# Mutating a nanobody against 50S ribosomal protein L30e

Target, 50S ribosomal protein L30e: MKVLEKVIRDAVAADKYKSGVKEVLQSVKGTKLIIVSKSIDSADRAKLEEQAKAANVAVYEYHGTSVQLGKLCNKPFRITAIAIKSGTAAEIEAIMAEKEAAAAK

Starting nanobody, numbered sequentially along its chain: QVQLQESGGGLVQAGGSLRLSCAASGNRGGFFTYGWYRQAPGKEREFVAGIFLGRTNYADSVKGRFTISRDNAKNTVYLQMNSLKPEDTAVYYCAANGLIYGEAYWGQGTQVTVSS

A model of the two together, with the target as the first chain:
């Protein structure tokens, strides 16, 4: 999905992001979008989901692996969670709307 | 487990008004989008109005007549329908996308009938 990659790359380039589960958990307030990999530990996933709901922050599940997510962020290591601090409301909506296209009729 | 429940439908004469409500229940989940859709007999379901992060959009056929709004404290979204026309007759569905993974939720629908 090209909008997702653009938003991640722009945030990484501008240093407007946090990576890592603990870092994301510490910065949920003020975050525009949380991105998680499928490999995130279930306890950590539950914590992120709960805090994101409380802070009214959207959470997107990355379609690839944590290694691929790390490569997208120009890192030589895996990344399981990212807090994105930049991006427009329209961009965030476009990322999240992919799930809307799969909605039951 | 999120559930959406519409209310406020009914029979109204042309030119009248109705206010639809959609209450969300279940988990403490929030939503990043809310929408109203409608389906007339023999037609496809069509978009009526939507709200995302305070931004509203309307189908051309309802602009100026319908207003979508929300009350985040009550997890409720509203559709104020003014200057109703017989063409507005349909089952109206509430829809929402959850903050967590964008999962879509739909209500069961409420009938709106506008008599001439």
């Amino acid at each position: 999905m090209k909008v997702l990659e653009k938003v991640i790359r722009d945030a990484v380039a501008a240093d407007k992001y946090k990576s890592g589960v603990k870092e994301v958990l510490q910065s949920v307030k003020g975050t525009k979008l949380i991105i998680v990999s499928k490999s995130i530990d279930s306890a950590d996933r539950a914590k992120l989901e709960e805090q994101a709901k409380a802070a009214n922050v959207a959470v997107y599940e990355y379609h690839g692996t944590s290694v691929q997510l790390g490569k997208l962020c120009n890192k030589p290591f895996r990344i399981t969670a990212i807090a994105i601090k930049s991006g427009t409301a329209a961009e965030i909506e476009a990322i999240m709307a992919e799930k809307e296209a799969a909605a039951a009729k | 487990q999120v559930q959406l429940q519409e209310s406020g439908g009914g029979l109204v004469q042309a030119g009248g008004s109705l206010r639809l409500s959609c209450a969300a229940s279940g988990n403490r989940g929030g939503f990043f989008t809310y929408g109203w859709y409608r389906q007339a007999p023999g037609k496809e379901r069509e978009f009526v109005a939507g709200i995302f992060l305070g931004r509203t959009n309307y189908a051309d056929s309802v602009k100026g007549r319908f207003t979508i709004s929300r009350d985040n404290a009550k997890n409720t979204v509203y559709l104020q329908m003014n200057s109703l026309k017989p063409e507005d007759t349909a089952v109206y569905y509430c829809a929402a996308n959850g903050l967590i993974y964008g999962e879509a939720y739909w209500g069961q629908g409420t009938q709106v009938t506008v008599s001439s």

Nothing was measured in the laboratory: all structures and effects on binding were predicted by a model.

## The CDR1 and CDR3 loops

Variant 1, T33S/N97R, was predicted to be advantageous relative to the starting design. Neither threonine nor serine at CDR1 position 33 held a steady contact with the target. In CDR3, Asn97 had grazed target Glu100, whereas Arg97 grazed target Ala97. These faint contacts did not explain the gain, and neither mutation was tested alone. Both were kept, making this variant the parent for subsequent mutations.

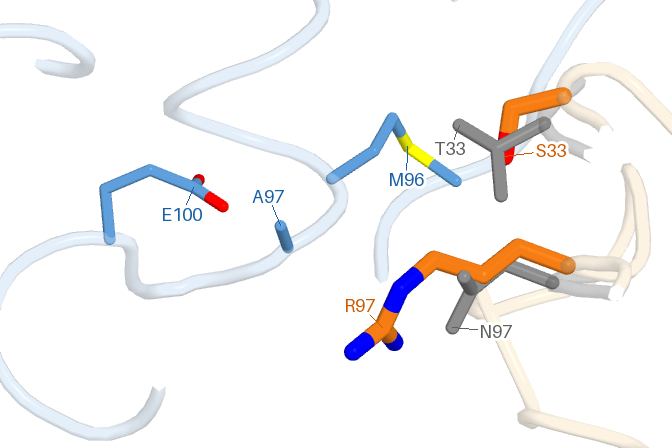
N97R/T33S is shown with target Met96, Ala97 and Glu100, with old side chains in gray, new ones in orange and target residues in blue. These views use one predicted model apiece and draw its polar contacts as dashes; the description keeps to bonds found in a majority of the models.

Variant 2 carried I100F in CDR3, which was predicted to be severely damaging. In the parent, Ile100 lay against target Glu49, Lys53 and Val59, where a helix meets a strand. With phenylalanine there, the nanobody could not be placed reliably on the target. A rigid aromatic ring probably fitted this spot less well than a compact, branched side chain. The parent was retained.

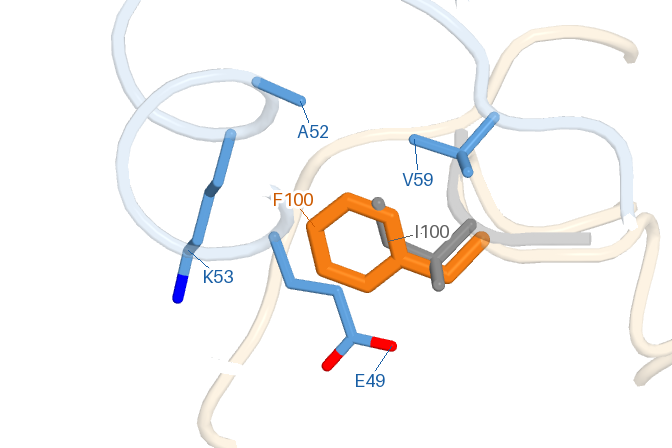
I100F is shown with target Glu49, Ala52, Lys53 and Val59.

In variant 3, the CDR1 mutation G30S was predicted to be tolerated, leaving the design about level with the parent. Gly30 had no lasting target contact, and Ser30 only brushed target Lys53 and Asn56. A small polar group at the rim of the interface apparently added little, and it was not carried forward.

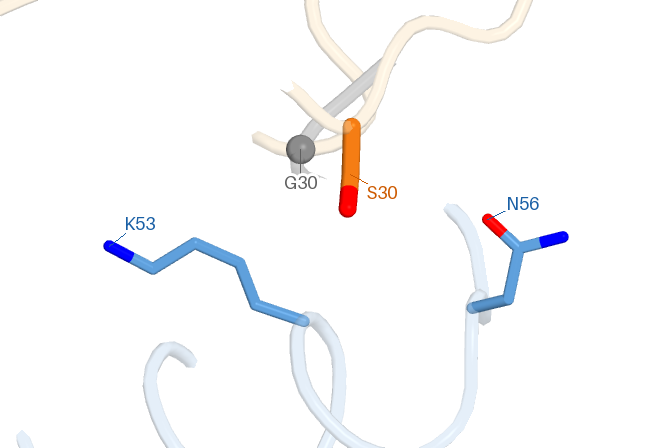
G30S is shown with target Lys53 and Asn56.

## The target's Glu93 helix and Val59 strand

Variant 4 combined F32Y/F52I/R97V, one mutation in each CDR, and was predicted to be advantageous. Phe32 had rested on target Met96; Tyr32 kept that contact and also reached Ala58 and Glu93. Phe52 had covered target Ala89, Ile92 and Glu93, while the smaller Ile52 met only Glu93. Val97 settled against target Glu100, replacing the arginine's faint contact with Ala97.

Elsewhere, binder Glu103 gained a salt bridge to target Lys99, and framework Trp106 met target Ala104. Binder Leu53 lost its contact with target Ala89, as did binder Tyr101 with target Tyr60. Tyrosine's polar-tipped ring may have suited a patch of mixed polarity, but no single mutation could be credited. All three passed into the new parent.

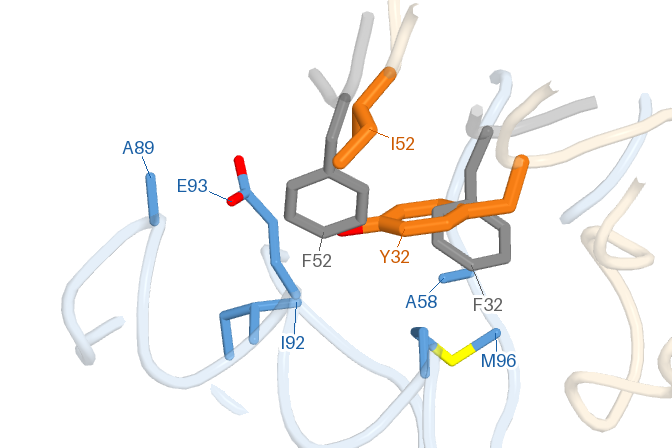
F32Y/F52I is shown with target Ala58, Ala89, Ile92, Glu93 and Met96.

For variant 5, R55H/Y101W, the predicted effect was strongly damaging. In the parent's CDR2, Arg55 formed a salt bridge with target Glu93. In CDR3, Tyr101 lay against target Val36, Glu49, Val59 and Glu61, hydrogen-bonded to Arg45 and Glu49, and paired its backbone with that of Val59. The variant had no dependable binding orientation and was dropped. Histidine is shorter than arginine and mostly neutral, while tryptophan is bulkier than tyrosine and lacks its hydroxyl, so either change could have been responsible.

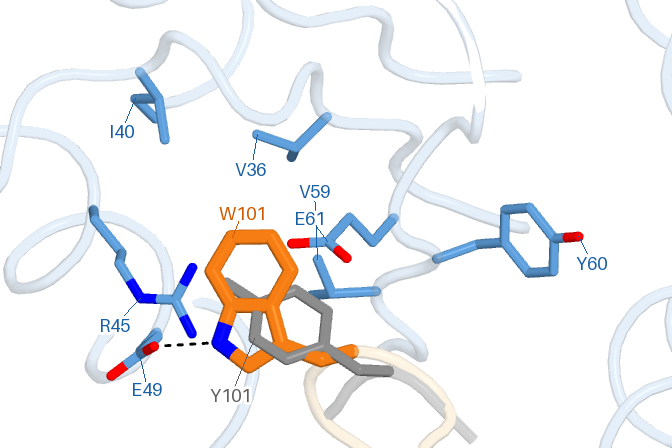
Y101W is shown with target Val36, Arg45, Glu49, Val59 and Glu61.

Variant 6 introduced I100F into the current parent and was predicted to be highly damaging. This time Phe100 contacted target Glu49 and Val59, just as Ile100 did. Its neighbor Tyr101, however, lost target Val36 and gained Tyr60. The larger ring may have nudged the tyrosine aside, although so modest a shift did not fully explain the size of the penalty. Ile100 stayed.

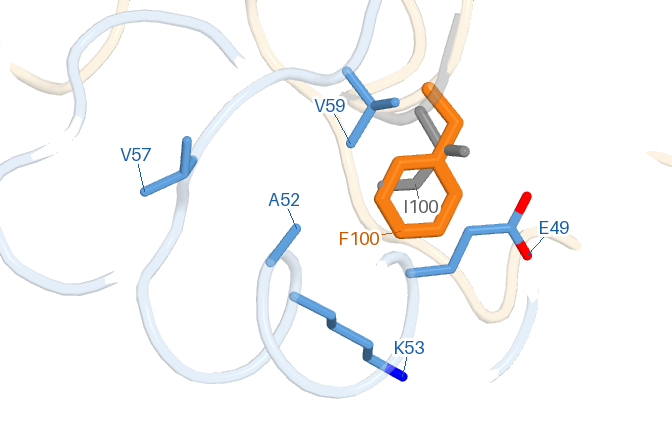
I100F is shown with target Glu49, Ala52, Lys53, Val57 and Val59.

Variant 7, I52V/L53F/L99I, was predicted to be severely damaging. In CDR2, Val52 still met target Glu93, and Phe53 leaned on target Ile92 and Glu93, whereas Leu53 had only skimmed Asn56. In CDR3, Ile99 preserved leucine's contacts with target Asn56, Val57 and Ala58 and its backbone hydrogen bond to Val59, while adding Lys53.

The losses lay elsewhere: binder Tyr32 left target Ala58 and Glu93, and binder Glu103 lost its salt bridge to Lys99. New local contacts may therefore have come at the expense of the overall fit. None of these mutations was kept.

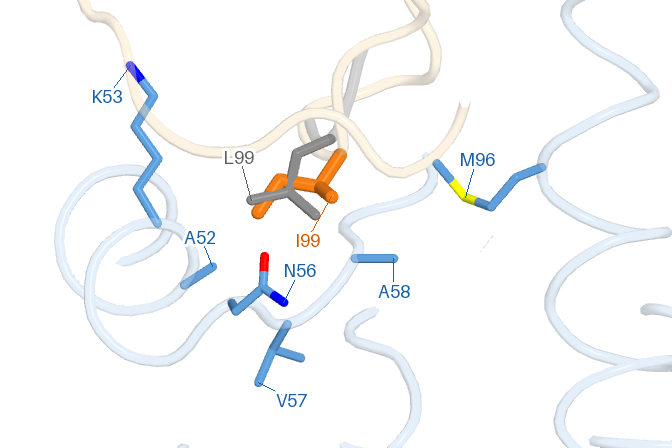
L99I is shown with target Lys53, Asn56, Val57 and Ala58.

## CDR3 and its flanking contacts

The pair Y32M/G102E, in variant 8, was predicted to be strongly damaging. Tyr32 had spanned target Ala58, Glu93 and Met96, while Gly102 in CDR3 lightly touched target Val59, Met96 and Lys99. No trustworthy complex emerged, and the parent stood. Methionine removed a broad aromatic surface, and glutamate added bulk and charge near hydrophobic residues; either might have disturbed the fit.

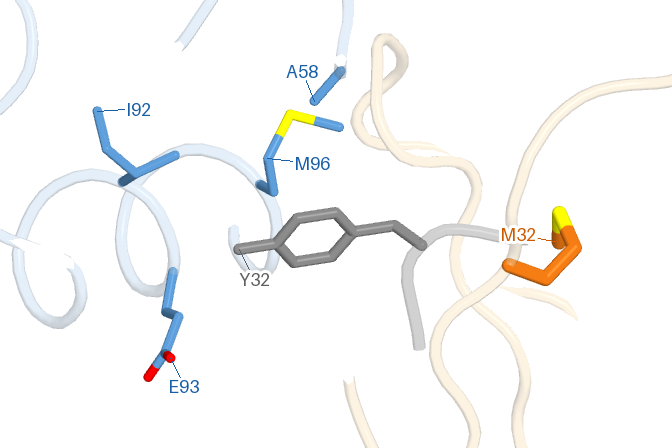
Y32M, laid onto the parent's pose, is shown with target Ala58, Ile92, Glu93 and Met96.

Variant 9 brought together L53S/G102Y, with a predicted effect that was highly damaging. Both original residues made only glancing contacts, Leu53 with target Asn56 and Gly102 with target Val59, Met96 and Lys99. Even so, the variant could not be positioned with confidence and was discarded. Glycine may have been useful for its small size or backbone freedom, although the serine's contribution could not be separated.

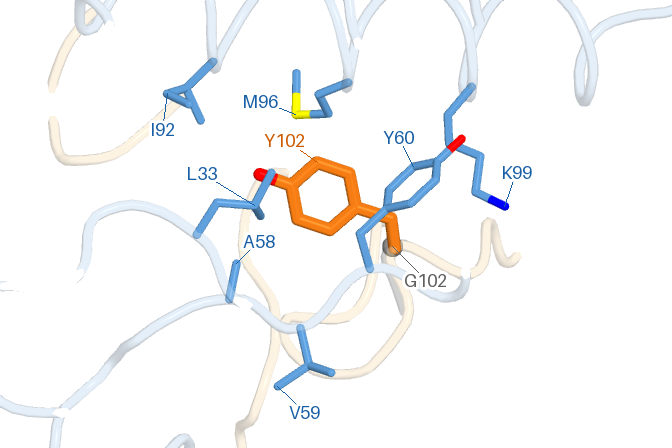
G102Y is shown with target Val59, Tyr60, Met96 and Lys99.

In variant 10, R55T/Y101F was predicted to be severely damaging. Threonine could not reproduce the salt bridge from Arg55 to target Glu93, and phenylalanine lacked the hydroxyl suited to hydrogen bonding with target Arg45 and Glu49. The binding geometry became uncertain, suggesting that at least one of these polar features mattered. The parent was unchanged.

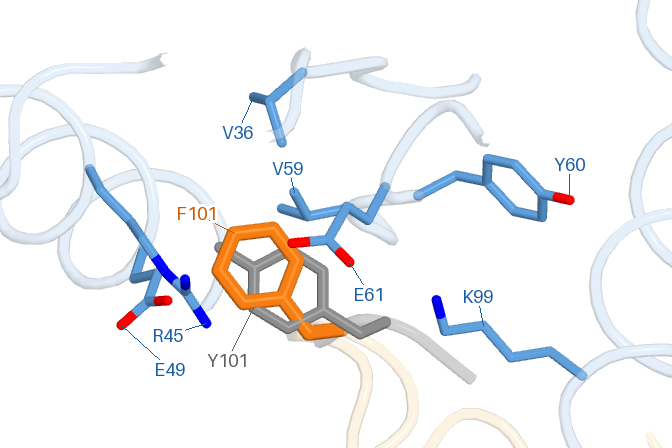
Y101F is shown with target Val36, Arg45, Glu49, Val59 and Glu61.

A strongly damaging effect was predicted for variant 11, R28F/L99F. Arg28 in CDR1 had formed a salt bridge with target Glu50 in the starting design, but in this parent it merely grazed Lys53. Leu99 lay along the target loop from Asn56 to Ala58, with its backbone bonded to Val59. The variant gave no reliable complex and was set aside. Crowding of that loop by a ring was a plausible cause, though the loss of arginine could also have contributed.

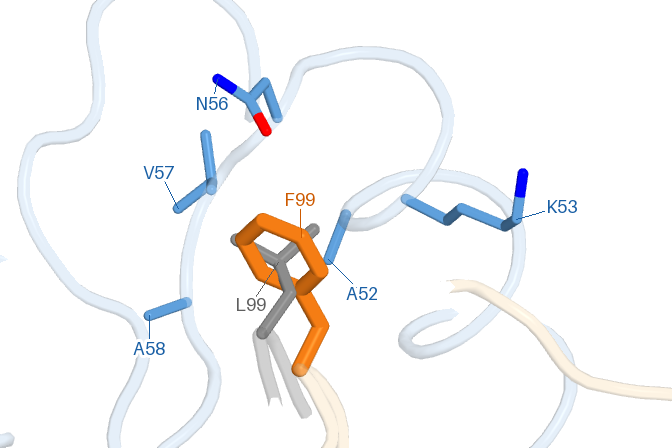
L99F is shown with target Ala52, Lys53, Asn56, Val57 and Ala58.

## CDR2 opposite target Glu93

Variant 12 carried I52T alone and was predicted to be advantageous. Ile52 had simply rested against target Glu93; Thr52 kept that contact and added a hydrogen bond. Threonine is branched like isoleucine, but its hydroxyl offers a carboxylate a polar partner, which probably explained the benefit. Packing also appeared between framework Tyr37 and target Ala104, binder Leu53 and target Asn56, and binder Arg55 and target Ala89. This variant became the parent.

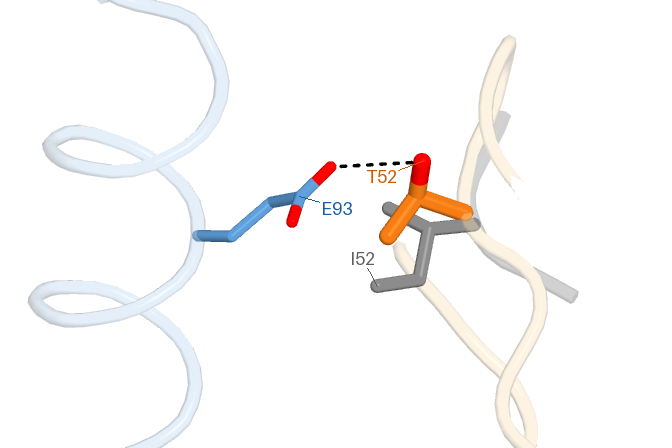
I52T is shown with target Glu93.

Variant 13, R55M/Y101R, was predicted to be highly damaging. Arg55 had lain against target Ala89 and Glu93, and methionine lacked the charge for its salt bridge. Tyr101 had hydrogen-bonded to target Arg45 and Glu49, with backbone hydrogen bonds to Val59 and Lys99. Arginine there would remove the ring and might repel target Arg45. With no dependable structure for the variant, these explanations remained tentative, and both mutations were dropped.

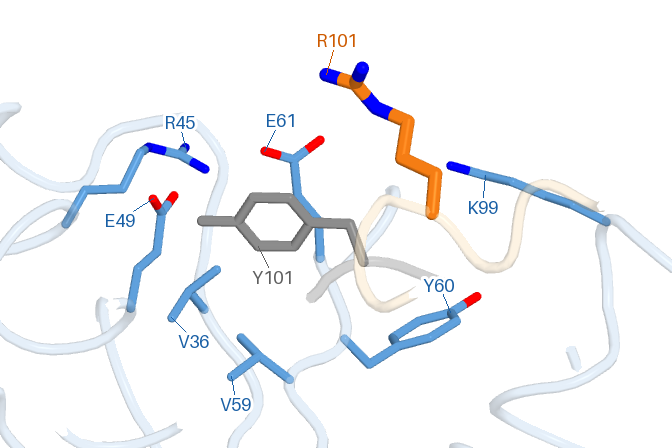
Y101R, laid onto the parent's pose, is shown with target Arg45, Glu49, Val59, Glu61 and Lys99.

## CDR3 along the target's loop and strand

In variant 14, G29F/I100F was predicted to be severely damaging. Gly29 in CDR1 had just brushed target Lys53, while Ile100 sat against target Glu49, Lys53 and Val59. The variant found no convincing placement and was not kept. The earlier results for I100F alone could account for this, so little was learned about position 29.

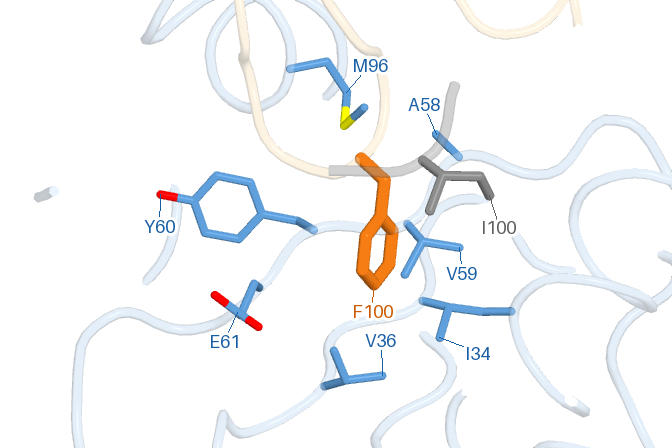
I100F, laid onto the parent's pose, is shown with target Val36, Ala58, Val59, Tyr60 and Glu61.

The single mutation L99R, variant 15, was predicted to be strongly damaging. Arg99 retained leucine's contacts with target Asn56, Val57 and Ala58 and the backbone bond to Val59. Binder Arg28 gained a backbone hydrogen bond to target Lys53, and binder Val97 reached Met96. However, Thr52 lost its hydrogen bond to target Glu93, and Ile100 lost target Lys53. A long, charged side chain may have suited this partly hydrophobic site poorly and shifted the wider interface. Leucine was retained.

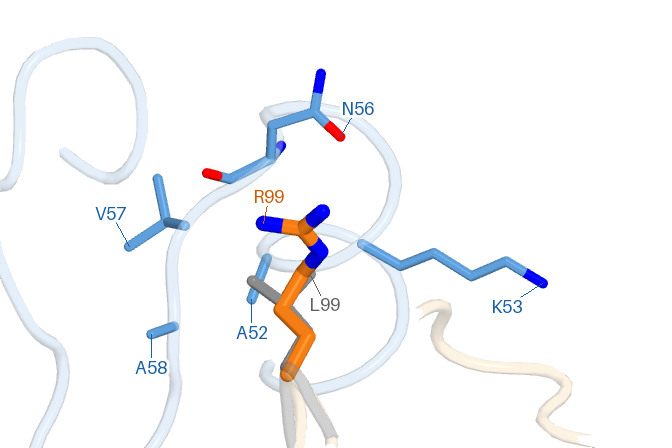
L99R is shown with target Ala52, Lys53, Asn56, Val57 and Ala58.

Variant 16 made the CDR3 mutation G98F, predicted to be highly damaging. Gly98 had only skimmed target Met96, yet with phenylalanine the complex could not be modelled reliably. Direct contacts did not explain the result; the loop may have needed glycine to adopt its shape. The parent stood.

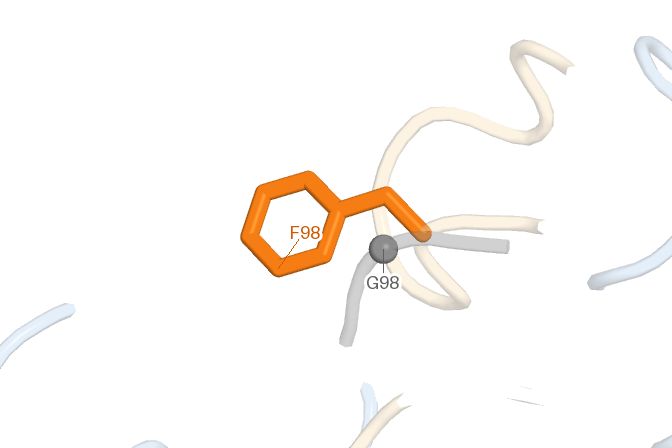
G98F is shown laid onto the parent's pose, with no target residue near enough to be drawn.

For variant 17, A95W/L99W, the prediction was a severely damaging change. Ala95, at the base of CDR3, had rested on target Glu100, and Leu99 on the target loop from Asn56 to Ala58. The variant had no well-defined binding mode and was discarded. Tryptophan could have overfilled either site.

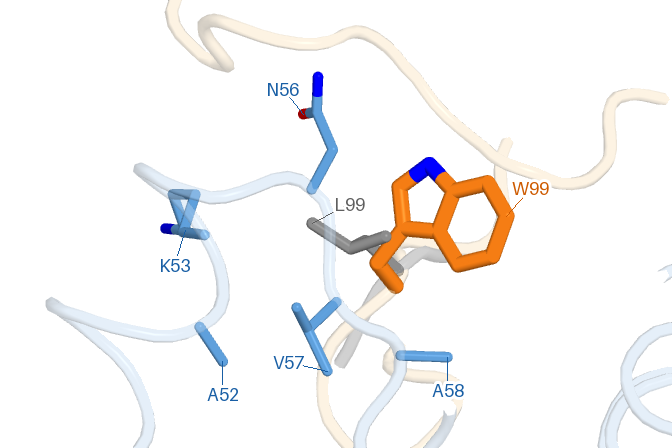
L99W is shown with target Ala52, Lys53, Asn56, Val57 and Ala58.

Variant 18, R55T/I100F/Y101F, was predicted to be strongly damaging. It removed the charge that paired with target Glu93, enlarged the side chain against target Glu49, Lys53 and Val59, and deleted the hydroxyl facing target Arg45 and Glu49. No reliable complex was obtained, consistent with the separate results for I100F and R55T/Y101F. The parent was retained.

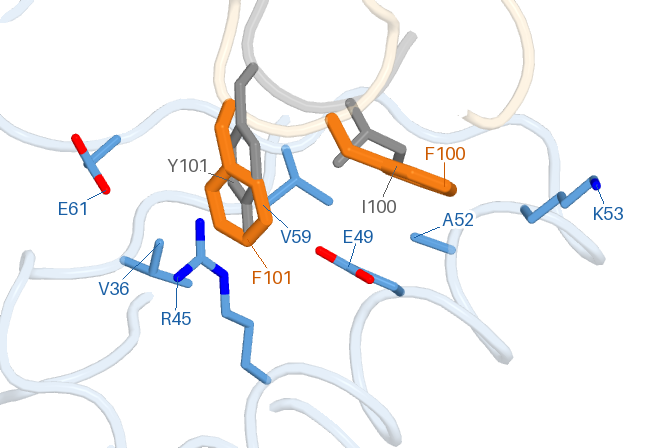
Y101F/I100F is shown with target Val36, Arg45, Glu49, Lys53, Val59 and Glu61.

## The whole interface

The best design was variant 12, which differed from the start by F32Y/T33S/F52T/N97V. Together these mutations were predicted to be highly advantageous, and the interface was modelled with confidence.

Final nanobody: QVQLQESGGGLVQAGGSLRLSCAASGNRGGFYSYGWYRQAPGKEREFVAGITLGRTNYADSVKGRFTISRDNAKNTVYLQMNSLKPEDTAVYYCAAVGLIYGEAYWGQGTQVTVSS

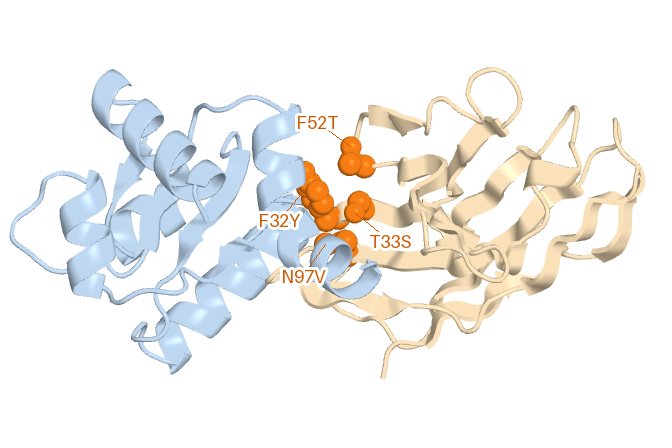
The final complex is shown with the target in pale blue, the binder in pale orange and side chains that differ from the start as orange spheres.

The predictions favored a CDR3 that paired its backbone with target Val59 through positions 99 and 101. They favored leucine at 99 against the target loop, isoleucine at 100 between helix and strand, and tyrosine at 101 to hydrogen-bond with target Arg45 and Glu49.

Along the target's Glu93 helix, the favored binder offered that glutamate a small hydroxyl side chain, Thr52, and a positive one, Arg55, while Tyr32 covered target Met96. Compact Ala95 and Val97 met target Glu100, acidic Glu103 paired with target Lys99, and framework Tyr37 and Trp106 lay against target Glu100 and Ala104. Arg55 and Tyr101 were only ever mutated together, so their individual importance remained unresolved.

The predictions argued most clearly against phenylalanine at binder position 98 or 100 and arginine at 99. Combined mutations also cautioned against aromatic residues at 99, bulk at 95 or 102, and replacing Arg55 and Tyr101. Overall, they favored preserving the shape of CDR3 and giving the target's charged side chains complementary polar partners.